Q: What is the target, and where does the binder sit on it?

A: It is the terminase small subunit from Pseudomonadota, possibly just one domain of it. The binder, a nanobody, sits against helices and adjoining loops. Everything said here about structures and binding is computed, not measured.

Q: These are the starting sequences, each numbered sequentially rather than by an antibody scheme.

Target: MRPRNEEASMLSRELDILMGERQRLLEVVGAAAALIASLDSRALPPTAVKSADLVATSINALSDETLRDALAAVRAEIEDGEPDDGEREGERVVSH

Nanobody: EVQLVESGGGLVQAGGSLRLSCVASGITVSGNVMAWYRQPPGNERDWVATIIAGFARYADSVKGRFTVSRDNAKNTLYLQMNSLEPEDTATYYCWDFSRRIWGQGTLVTVSS

Predicted structure:
Amino acid sequence: MRPRNEEASMLSRELDILMGERQRLLEVVGAAAALIASLDSRALPPTAVKSADLVATSINALSDETLRDALAAVRAEIEDGEPDDGEREGERVVSH
Amino acid sequence: EVQLVESGGGLVQAGGSLRLSCVASGITVSGNVMAWYRQPPGNERDWVATIIAGFARYADSVKGRFTVSRDNAKNTLYLQMNSLEPEDTATYYCWDFSRRIWGQGTLVTVSS
Repeated sequence: MRPRNEEASMLSRELDILMGERQRLLEVVGAAAALIASLDSRALPPTAVKSADLVATSINALSDETLRDALAAVRAEIEDGEPDDGEREGERVVSH
Repeated sequence: EVQLVESGGGLVQAGGSLRLSCVASGITVSGNVMAWYRQPPGNERDWVATIIAGFARYADSVKGRFTVSRDNAKNTLYLQMNSLEPEDTATYYCWDFSRRIWGQGTLVTVSS
């Protein structure tokens, strides 16, 4: 039996697990962003605002690819439950 | 120190369009939760839109007509307002969610 085949099979399984975990984390990121966008910081205690700022800072530190994937994950979830075309980034080109 | 400066307001006919700008200093627009509010004459400030990491939410009264966007190179937040109606008449304010500060505001007047 070739060790290369066994190594490739194990690597493929490991990648599947990691990609599944990545998808779940992307959903958390997108949900956190959507939650923060729904809040009025005027009505929040300072500690809640500070926590939301930490979330925002952490999200913005992600790569462009990861951010795009997280936004897509939230849009798919929103479209299933509450369709809303006006919030899509794709309809508004992000300026560079 | 953090400063937000709104501009782009003016007088416009109903059905018209305006684009508001909010230039920030002391913070990066892309790194923060930013929002637009408006205050109609003699009334309280009302939420208009919030943006975080390219994700935007809008008040029901402006959905489909207003779009928030950012230009990271200019550290500027925009509000594109289309299909304006007299009820949109207000002073529009940029808001930094975490520092809880306002800009000076820019007046938009929509005439019938």

Each trial mutates the nanobody and is compared with the best design so far, initially this one. What happens with phenylalanine 97 to leucine?

A: In CDR3, Phe97 rests against target Ile36, Leu39, Ser41, Val49 and Ala52, and its backbone hydrogen-bonds to Ser41. The variant is less likely to bind, by the model, and has no reliable placement. Leucine probably fills this largely hydrophobic patch less well than a ring.

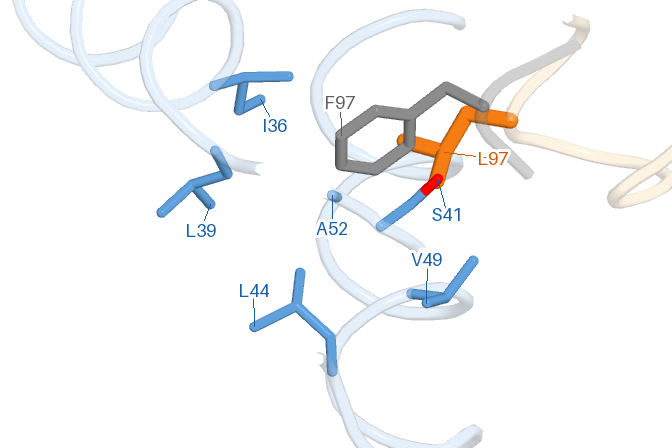
Phenylalanine 97 to leucine near target Ile36, Leu39 and Val49, with the old side chain gray, the new one orange and target residues blue. Each close-up shows one of several predicted models, with close polar atoms joined by dashes; only those that persist from model to model count as bonds in the text.

Q: What about alanine 56 to aspartate with tryptophan 95 to tyrosine?

A: Ala56 in CDR2 has no consistent partner, while Trp95 in CDR3 hydrogen-bonds to target Ser41 and lies against Arg42. The pair underperforms in silico, with no dependable pose. Tyrosine may not reproduce tryptophan's reach, but either mutation could be responsible.

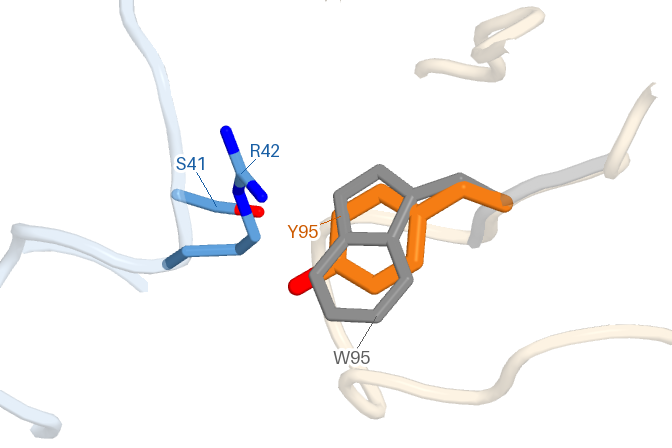
Tryptophan 95 to tyrosine beside target Ser41 and Arg42.

Q: And phenylalanine 55 to leucine?

A: This CDR2 ring touches target Ala33, Ala34, Leu71 and Val74. The mutation is predicted to weaken binding, and the nanobody's position becomes uncertain. A broad ring may cover these small and hydrophobic residues better.

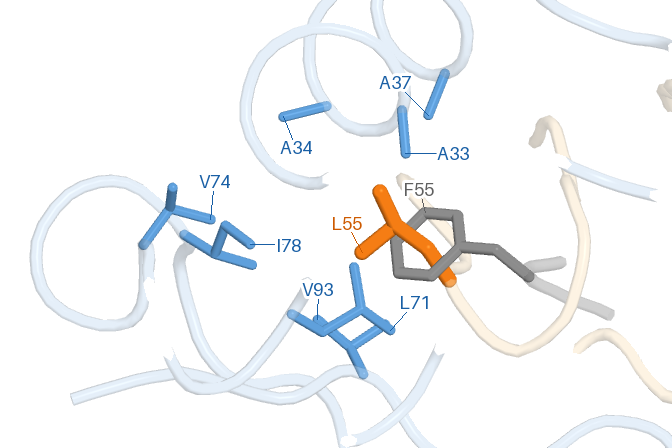
Phenylalanine 55 to leucine near target Ala33, Ala34, Leu71 and Val74.

Q: Next come asparagine 32 to valine and phenylalanine 55 to tyrosine.

A: Asn32 in CDR1 grazes target Asp53 and Asn60, and Phe55 has the contacts just described. The modelled interface improves, making this the best design so far. In a shifted pose, Val32 brushes target Asp53, Tyr55 meets Ala33, Ala34, Ala37, Leu71 and Ile78, and the binder's Phe97 reaches target Leu44. Better hydrophobic packing is plausible, though neither mutation can take the credit alone.

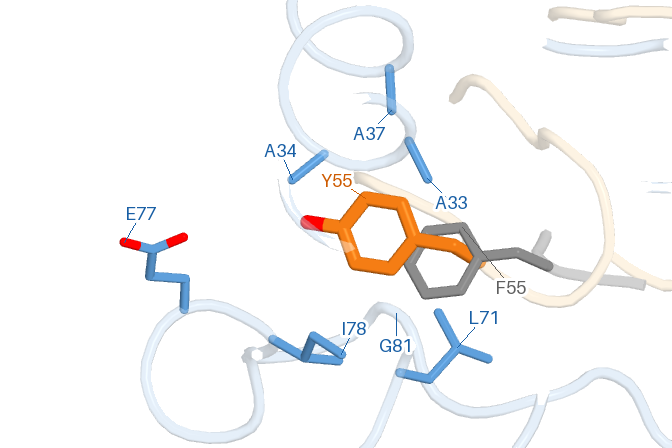
Phenylalanine 55 to tyrosine near target Ala33, Ala37, Leu71 and Ile78.

Q: How do tyrosine 58 to lysine and tryptophan 95 to glutamine fare?

A: Tyr58 in CDR2 makes no lasting contact, and Trp95 holds target Ser41 and Arg42. Together the mutations are expected to hurt, and no clear pose emerges. Glutamine can hydrogen-bond but lacks a large flat face for the arginine, which may matter, as may the lysine.

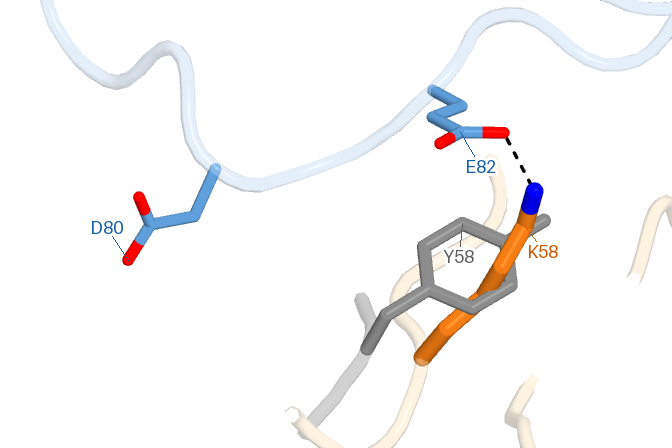
Tyrosine 58 to lysine near target Asp80 and Glu82.

Q: What of glycine 54 to alanine with alanine 56 to proline?

A: Gly54 in CDR2 only skims target Leu67 and Leu71, and Ala56 has no regular contact. The modelled interface deteriorates sharply, leaving no trustworthy arrangement. Contacts do not explain this, though proline could distort the loop's backbone.

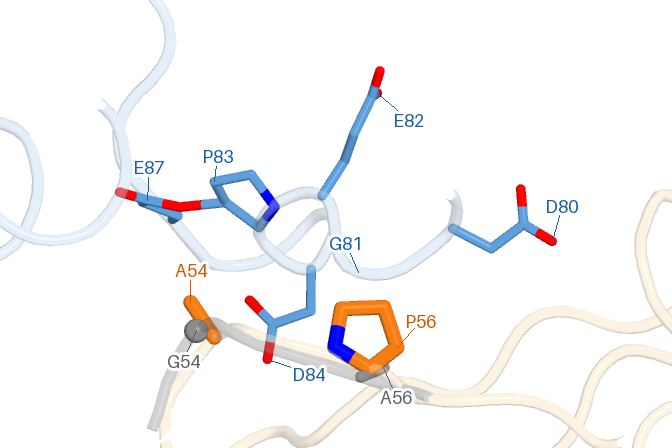
Glycine 54 to alanine and alanine 56 to proline, with target Asp80, Glu82 and Asp84.

Q: And glycine 54 to leucine with serine 98 to arginine?

A: Gly54 offers no side chain to target Leu67 and Leu71, while Ser98 in CDR3 touches and hydrogen-bonds to target Asp53. This pair outperforms in silico and becomes the best design so far. The pose moves, and Leu54 settles against target Asp64, Leu67, Arg68 and Arg88. Arg98 forms a salt bridge with target Asp53, despite lying against the similarly charged Lys50. The binder's Phe97 trades target Leu44 for Val49. Added packing and charge pairing may both contribute.

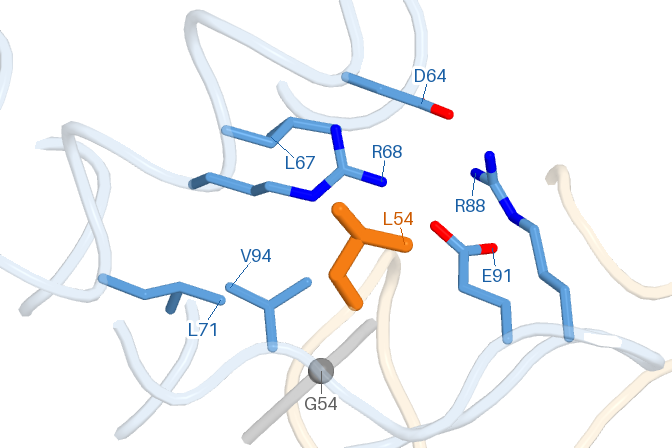
Glycine 54 to leucine near target Asp64, Leu67, Arg68 and Arg88.

Q: What does tyrosine 55 to phenylalanine do here?

A: Tyr55 covers target Ala33, Ala34, Ala37, Leu71 and Ile78. Removing its hydroxyl is predicted to weaken binding. The pose shifts, putting the ring against target Gly30, Ala33 and Leu71. No hydrogen bond is lost from this residue, so the cost may lie in how the ring sits in this particular design.

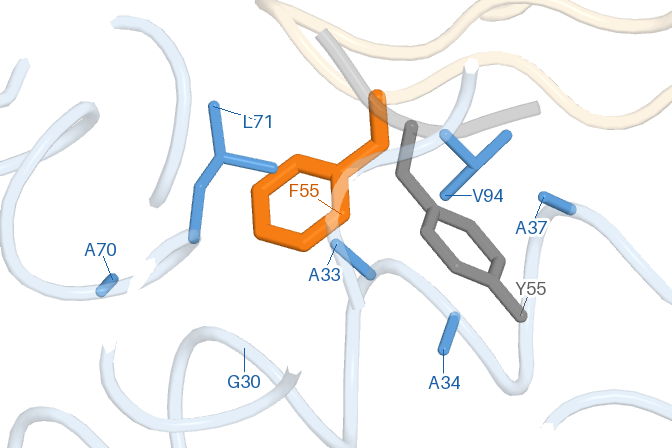
Tyrosine 55 to phenylalanine near target Gly30, Ala33 and Leu71.

Q: How about leucine 54 to tyrosine?

A: Leu54 lies against target Asp64, Leu67, Arg68 and Arg88. With tyrosine, the design is less likely to bind, by the model. Tyr54 touches target Leu67, Arg68 and Leu71 and hydrogen-bonds to the Arg68 backbone, while the binder's Ala53 gains a backbone hydrogen bond to target Asn60. These gains leave the result unexplained, though leucine's shape may simply fit better.

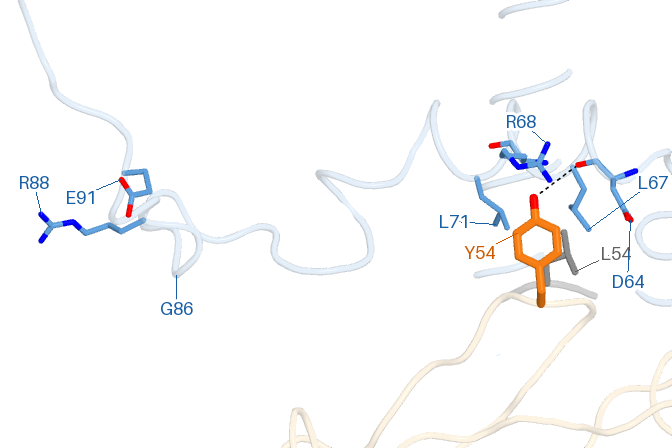
Leucine 54 to tyrosine near target Leu67, Arg68 and Leu71.

Q: What follows from alanine 56 to threonine plus phenylalanine 97 to leucine?

A: Ala56 still lacks a stable partner, and Phe97 engages target Leu39, Ser41, Val49 and Ala52. The variant underperforms badly in silico and cannot be placed with confidence. Leu97 was unfavorable alone, so the missing ring is a likely cause, with threonine's share unknown.

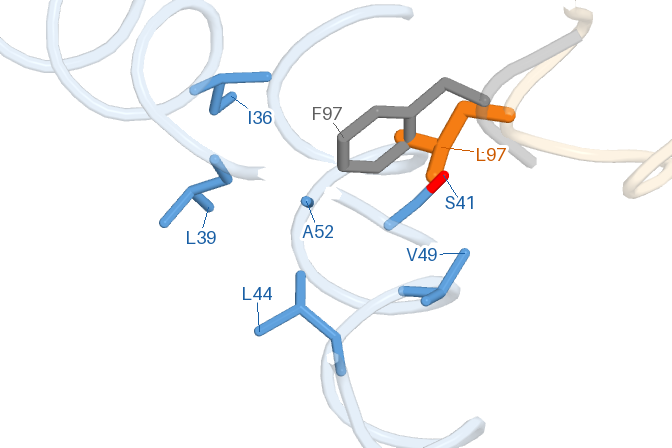
Phenylalanine 97 to leucine among target Leu39, Ser41, Val49 and Ala52.

Q: And tyrosine 55 to serine?

A: The tyrosine spans target Ala33, Ala34, Ala37, Leu71 and Ile78. The modelled interface deteriorates. Ser55 keeps only target Leu71 and adds a hydrogen bond to His96, and the binder's Ala53 backbone bonds to target Asn60. These polar links apparently cannot replace the ring's packing.

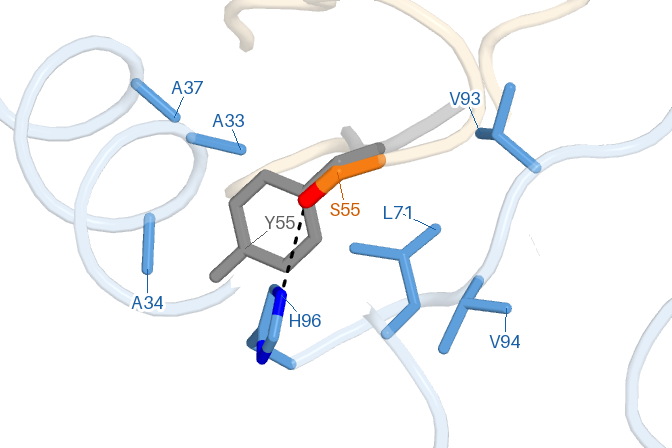
Tyrosine 55 to serine near target Ala33, Leu71 and His96.

Q: What happens with serine 30 to leucine?

A: Ser30 in CDR1 hydrogen-bonds through its backbone to target Asn60. The mutation is predicted to strengthen binding and is kept in the best design so far. Leu30 has no persistent target contact, but the pose shifts and the binder's Val32 now presses on target Ala56 and Asn60. The benefit seems indirect, perhaps from reseating the loop.

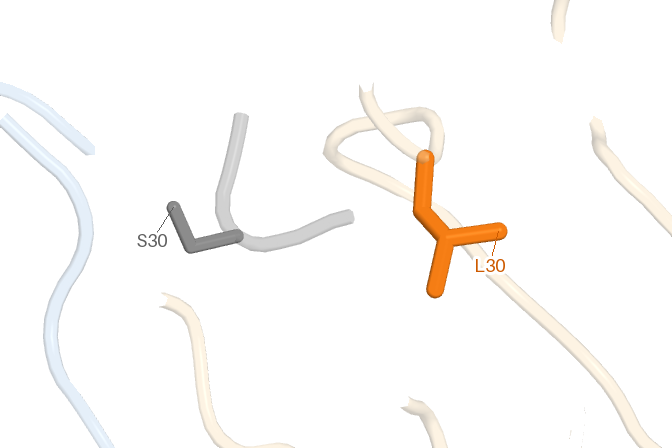
Serine 30 to leucine, with no target residue close enough to be drawn.

Q: What about leucine 54 to aspartate?

A: Leu54 now contacts target Asp64, Leu67, Arg68 and Val94. Aspartate is expected to hurt a great deal, and no convincing pose remains. It removes hydrophobic surface and probably brings negative charge near target Asp64, which Arg68 apparently does not offset.

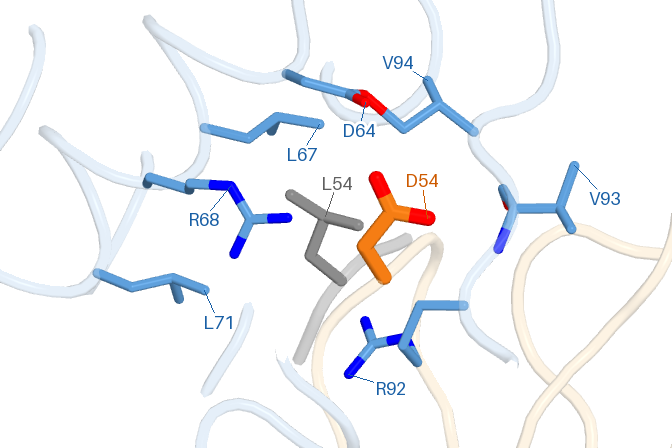
Leucine 54 to aspartate near target Asp64, Leu67, Arg68 and Val94.

Q: How does tyrosine 55 to phenylalanine fare in this design?

A: Here Tyr55 rests on target Ala33, Ala34, Ala37 and Leu71. Predicted binding is about the same, and tyrosine stays. In a shifted pose, Phe55 meets target Gly30, Ala33, Ala70 and Leu71. The binder's Ile52, Ala53 and Phe97 pick up target Ala37, Asn60 and Ile36, respectively, which may compensate. The hydroxyl's value seems to depend on the rest of the design.

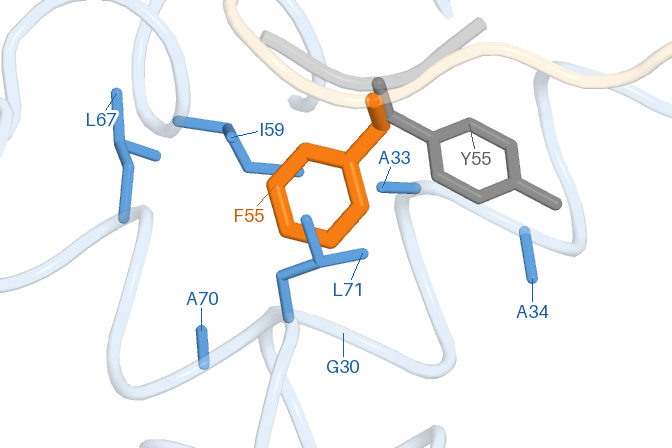
Tyrosine 55 to phenylalanine near target Gly30, Ala33, Ala70 and Leu71.

Q: And tryptophan 95 to tyrosine with phenylalanine 97 to tyrosine?

A: Trp95 engages target Ser41 and Arg42, and Phe97 sits among Leu39, Ser41, Val49 and Ala52. The design is far less likely to bind, by the model, and its placement is unresolved. A hydroxyl at 97 may be hard to bury, and the smaller ring at 95 may fit poorly, but the effects are not separable.

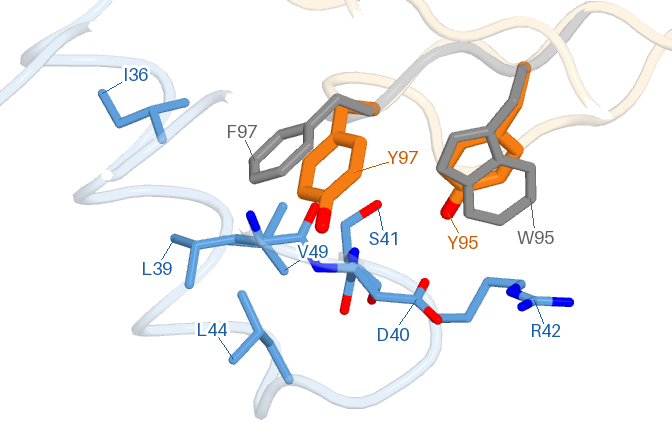
Phenylalanine 97 and tryptophan 95, each to tyrosine, near target Leu39, Ser41, Arg42 and Val49.

Q: What of valine 33 to tyrosine with tyrosine 55 to threonine?

A: Val33 in CDR1 leans on target Ile36, and Tyr55 on Ala33, Ala34, Ala37 and Leu71. The pair is predicted to weaken binding greatly, with no settled pose. Losing the ring at 55 has been unfavorable before, and a bulky residue at 33 could add crowding.

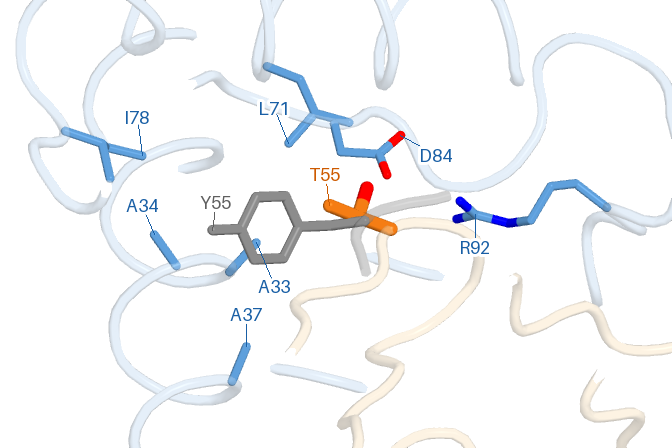
Tyrosine 55 to threonine near target Ala33, Ala34, Ala37 and Leu71.

Q: And valine 33 to threonine?

A: Val33's partner is target Ile36. The variant underperforms in silico. Thr33 merely grazes target Ile36 and Ala56. As the pose shifts, the binder's Val32 loses target Ala56 and Asn60, while its Leu30 and Ala53 reach Asn60. Threonine resembles valine in shape, so its polarity is the likely drawback.

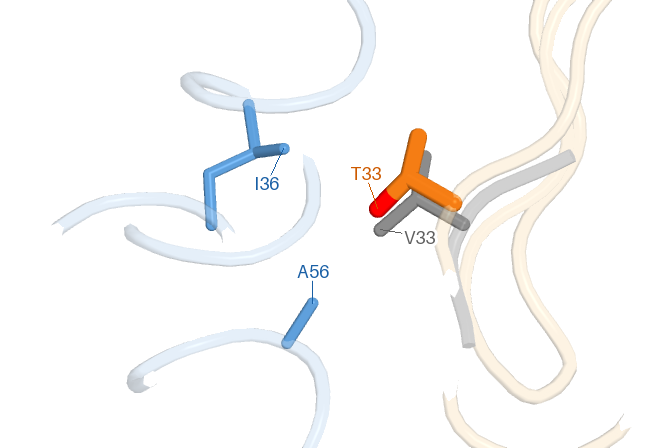
Valine 33 to threonine beside target Ile36 and Ala56.

Q: What does isoleucine 52 to valine do?

A: Ile52 in CDR2 nestles against target Ala33, Ile36 and Ala56. The modelled interface is essentially as good as before, and isoleucine is retained. Val52 keeps those partners and adds target Ala37, while the binder's Ala53 reaches target Asn60. A slightly smaller branched side chain appears sufficient.

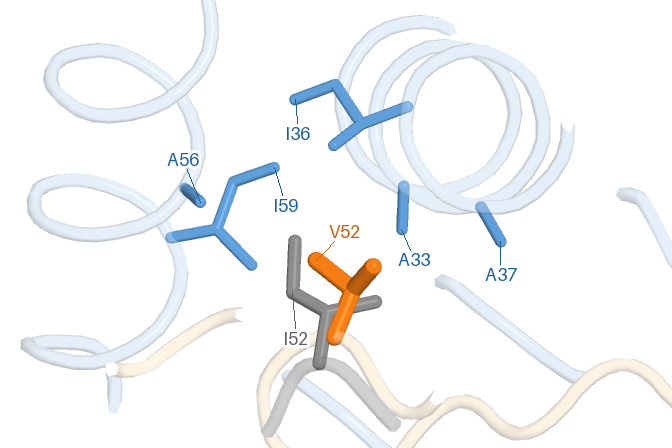
Isoleucine 52 to valine near target Ala33, Ile36, Ala37 and Ala56.

Q: How about tryptophan 95 to phenylalanine with phenylalanine 97 to leucine?

A: Trp95 hydrogen-bonds to target Ser41 and lies on Arg42, while Phe97 contacts Leu39, Ser41, Val49 and Ala52. The modelled interface deteriorates severely, with no credible pose. Phenylalanine at 95 cannot donate the side-chain hydrogen bond, which may compound the known cost of Leu97.

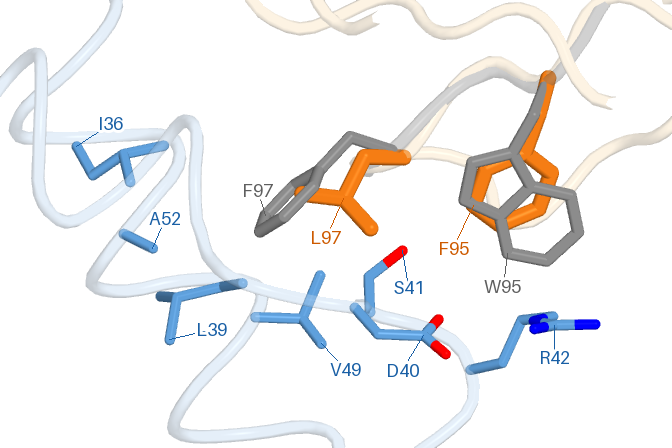
Phenylalanine 97 to leucine and tryptophan 95 to phenylalanine near target Leu39, Ser41, Arg42 and Val49.

Q: Which design comes out best overall?

A: The one carrying serine 30 to leucine, asparagine 32 to valine, glycine 54 to leucine, phenylalanine 55 to tyrosine and serine 98 to arginine. It is far more likely to bind than the start, by the model, though its predicted interface is only moderately confident.

Its sequence is: EVQLVESGGGLVQAGGSLRLSCVASGITVLGVVMAWYRQPPGNERDWVATIIALYARYADSVKGRFTVSRDNAKNTLYLQMNSLEPEDTATYYCWDFRRRIWGQGTLVTVSS

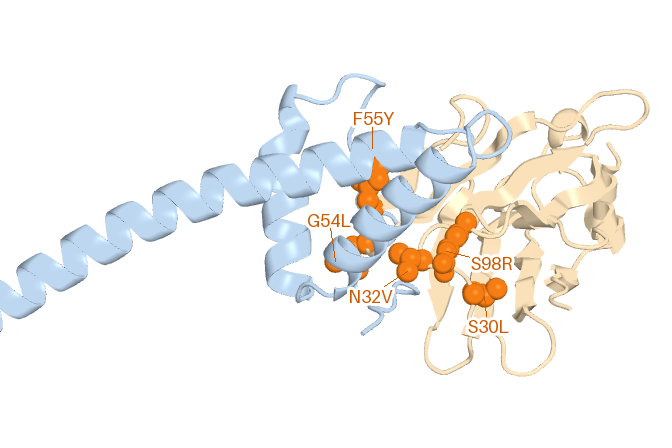
The final complex, with the target pale blue, the binder pale orange and side chains that differ from the start as orange spheres.

Q: What does this target want from a binder?

A: The predictions favor hydrophobic packing supported by a few polar links. In CDR3, they favor Phe97 against target Leu39, Val49 and Ala52, and Trp95 at target Ser41 and Arg42, although Trp95 is only ever replaced alongside another mutation. Arg98 suits target Asp53, but its benefit is not isolated, and the final model shows packing there without the salt bridge.

In CDR2, they favor an aromatic ring at 55 over target Ala33 and Leu71, leucine at 54 by target Leu67, and isoleucine or valine at 52. In CDR1, they favor Val33 against target Ile36, and Leu30, which seems to help Val32 meet target Ala56 and Asn60. The binder's Tyr37, Thr50, Arg57, Arg100 and Trp102 also make contact but are untested.

The predictions argue against losing the ring at 55 or 97, aspartate or tyrosine at 54, and threonine at 33. Every pair that alters the binder's Ala56 also fares worse, though that position is never tested alone. Extra hydrogen bonds do not appear to make up for a poorer hydrophobic fit.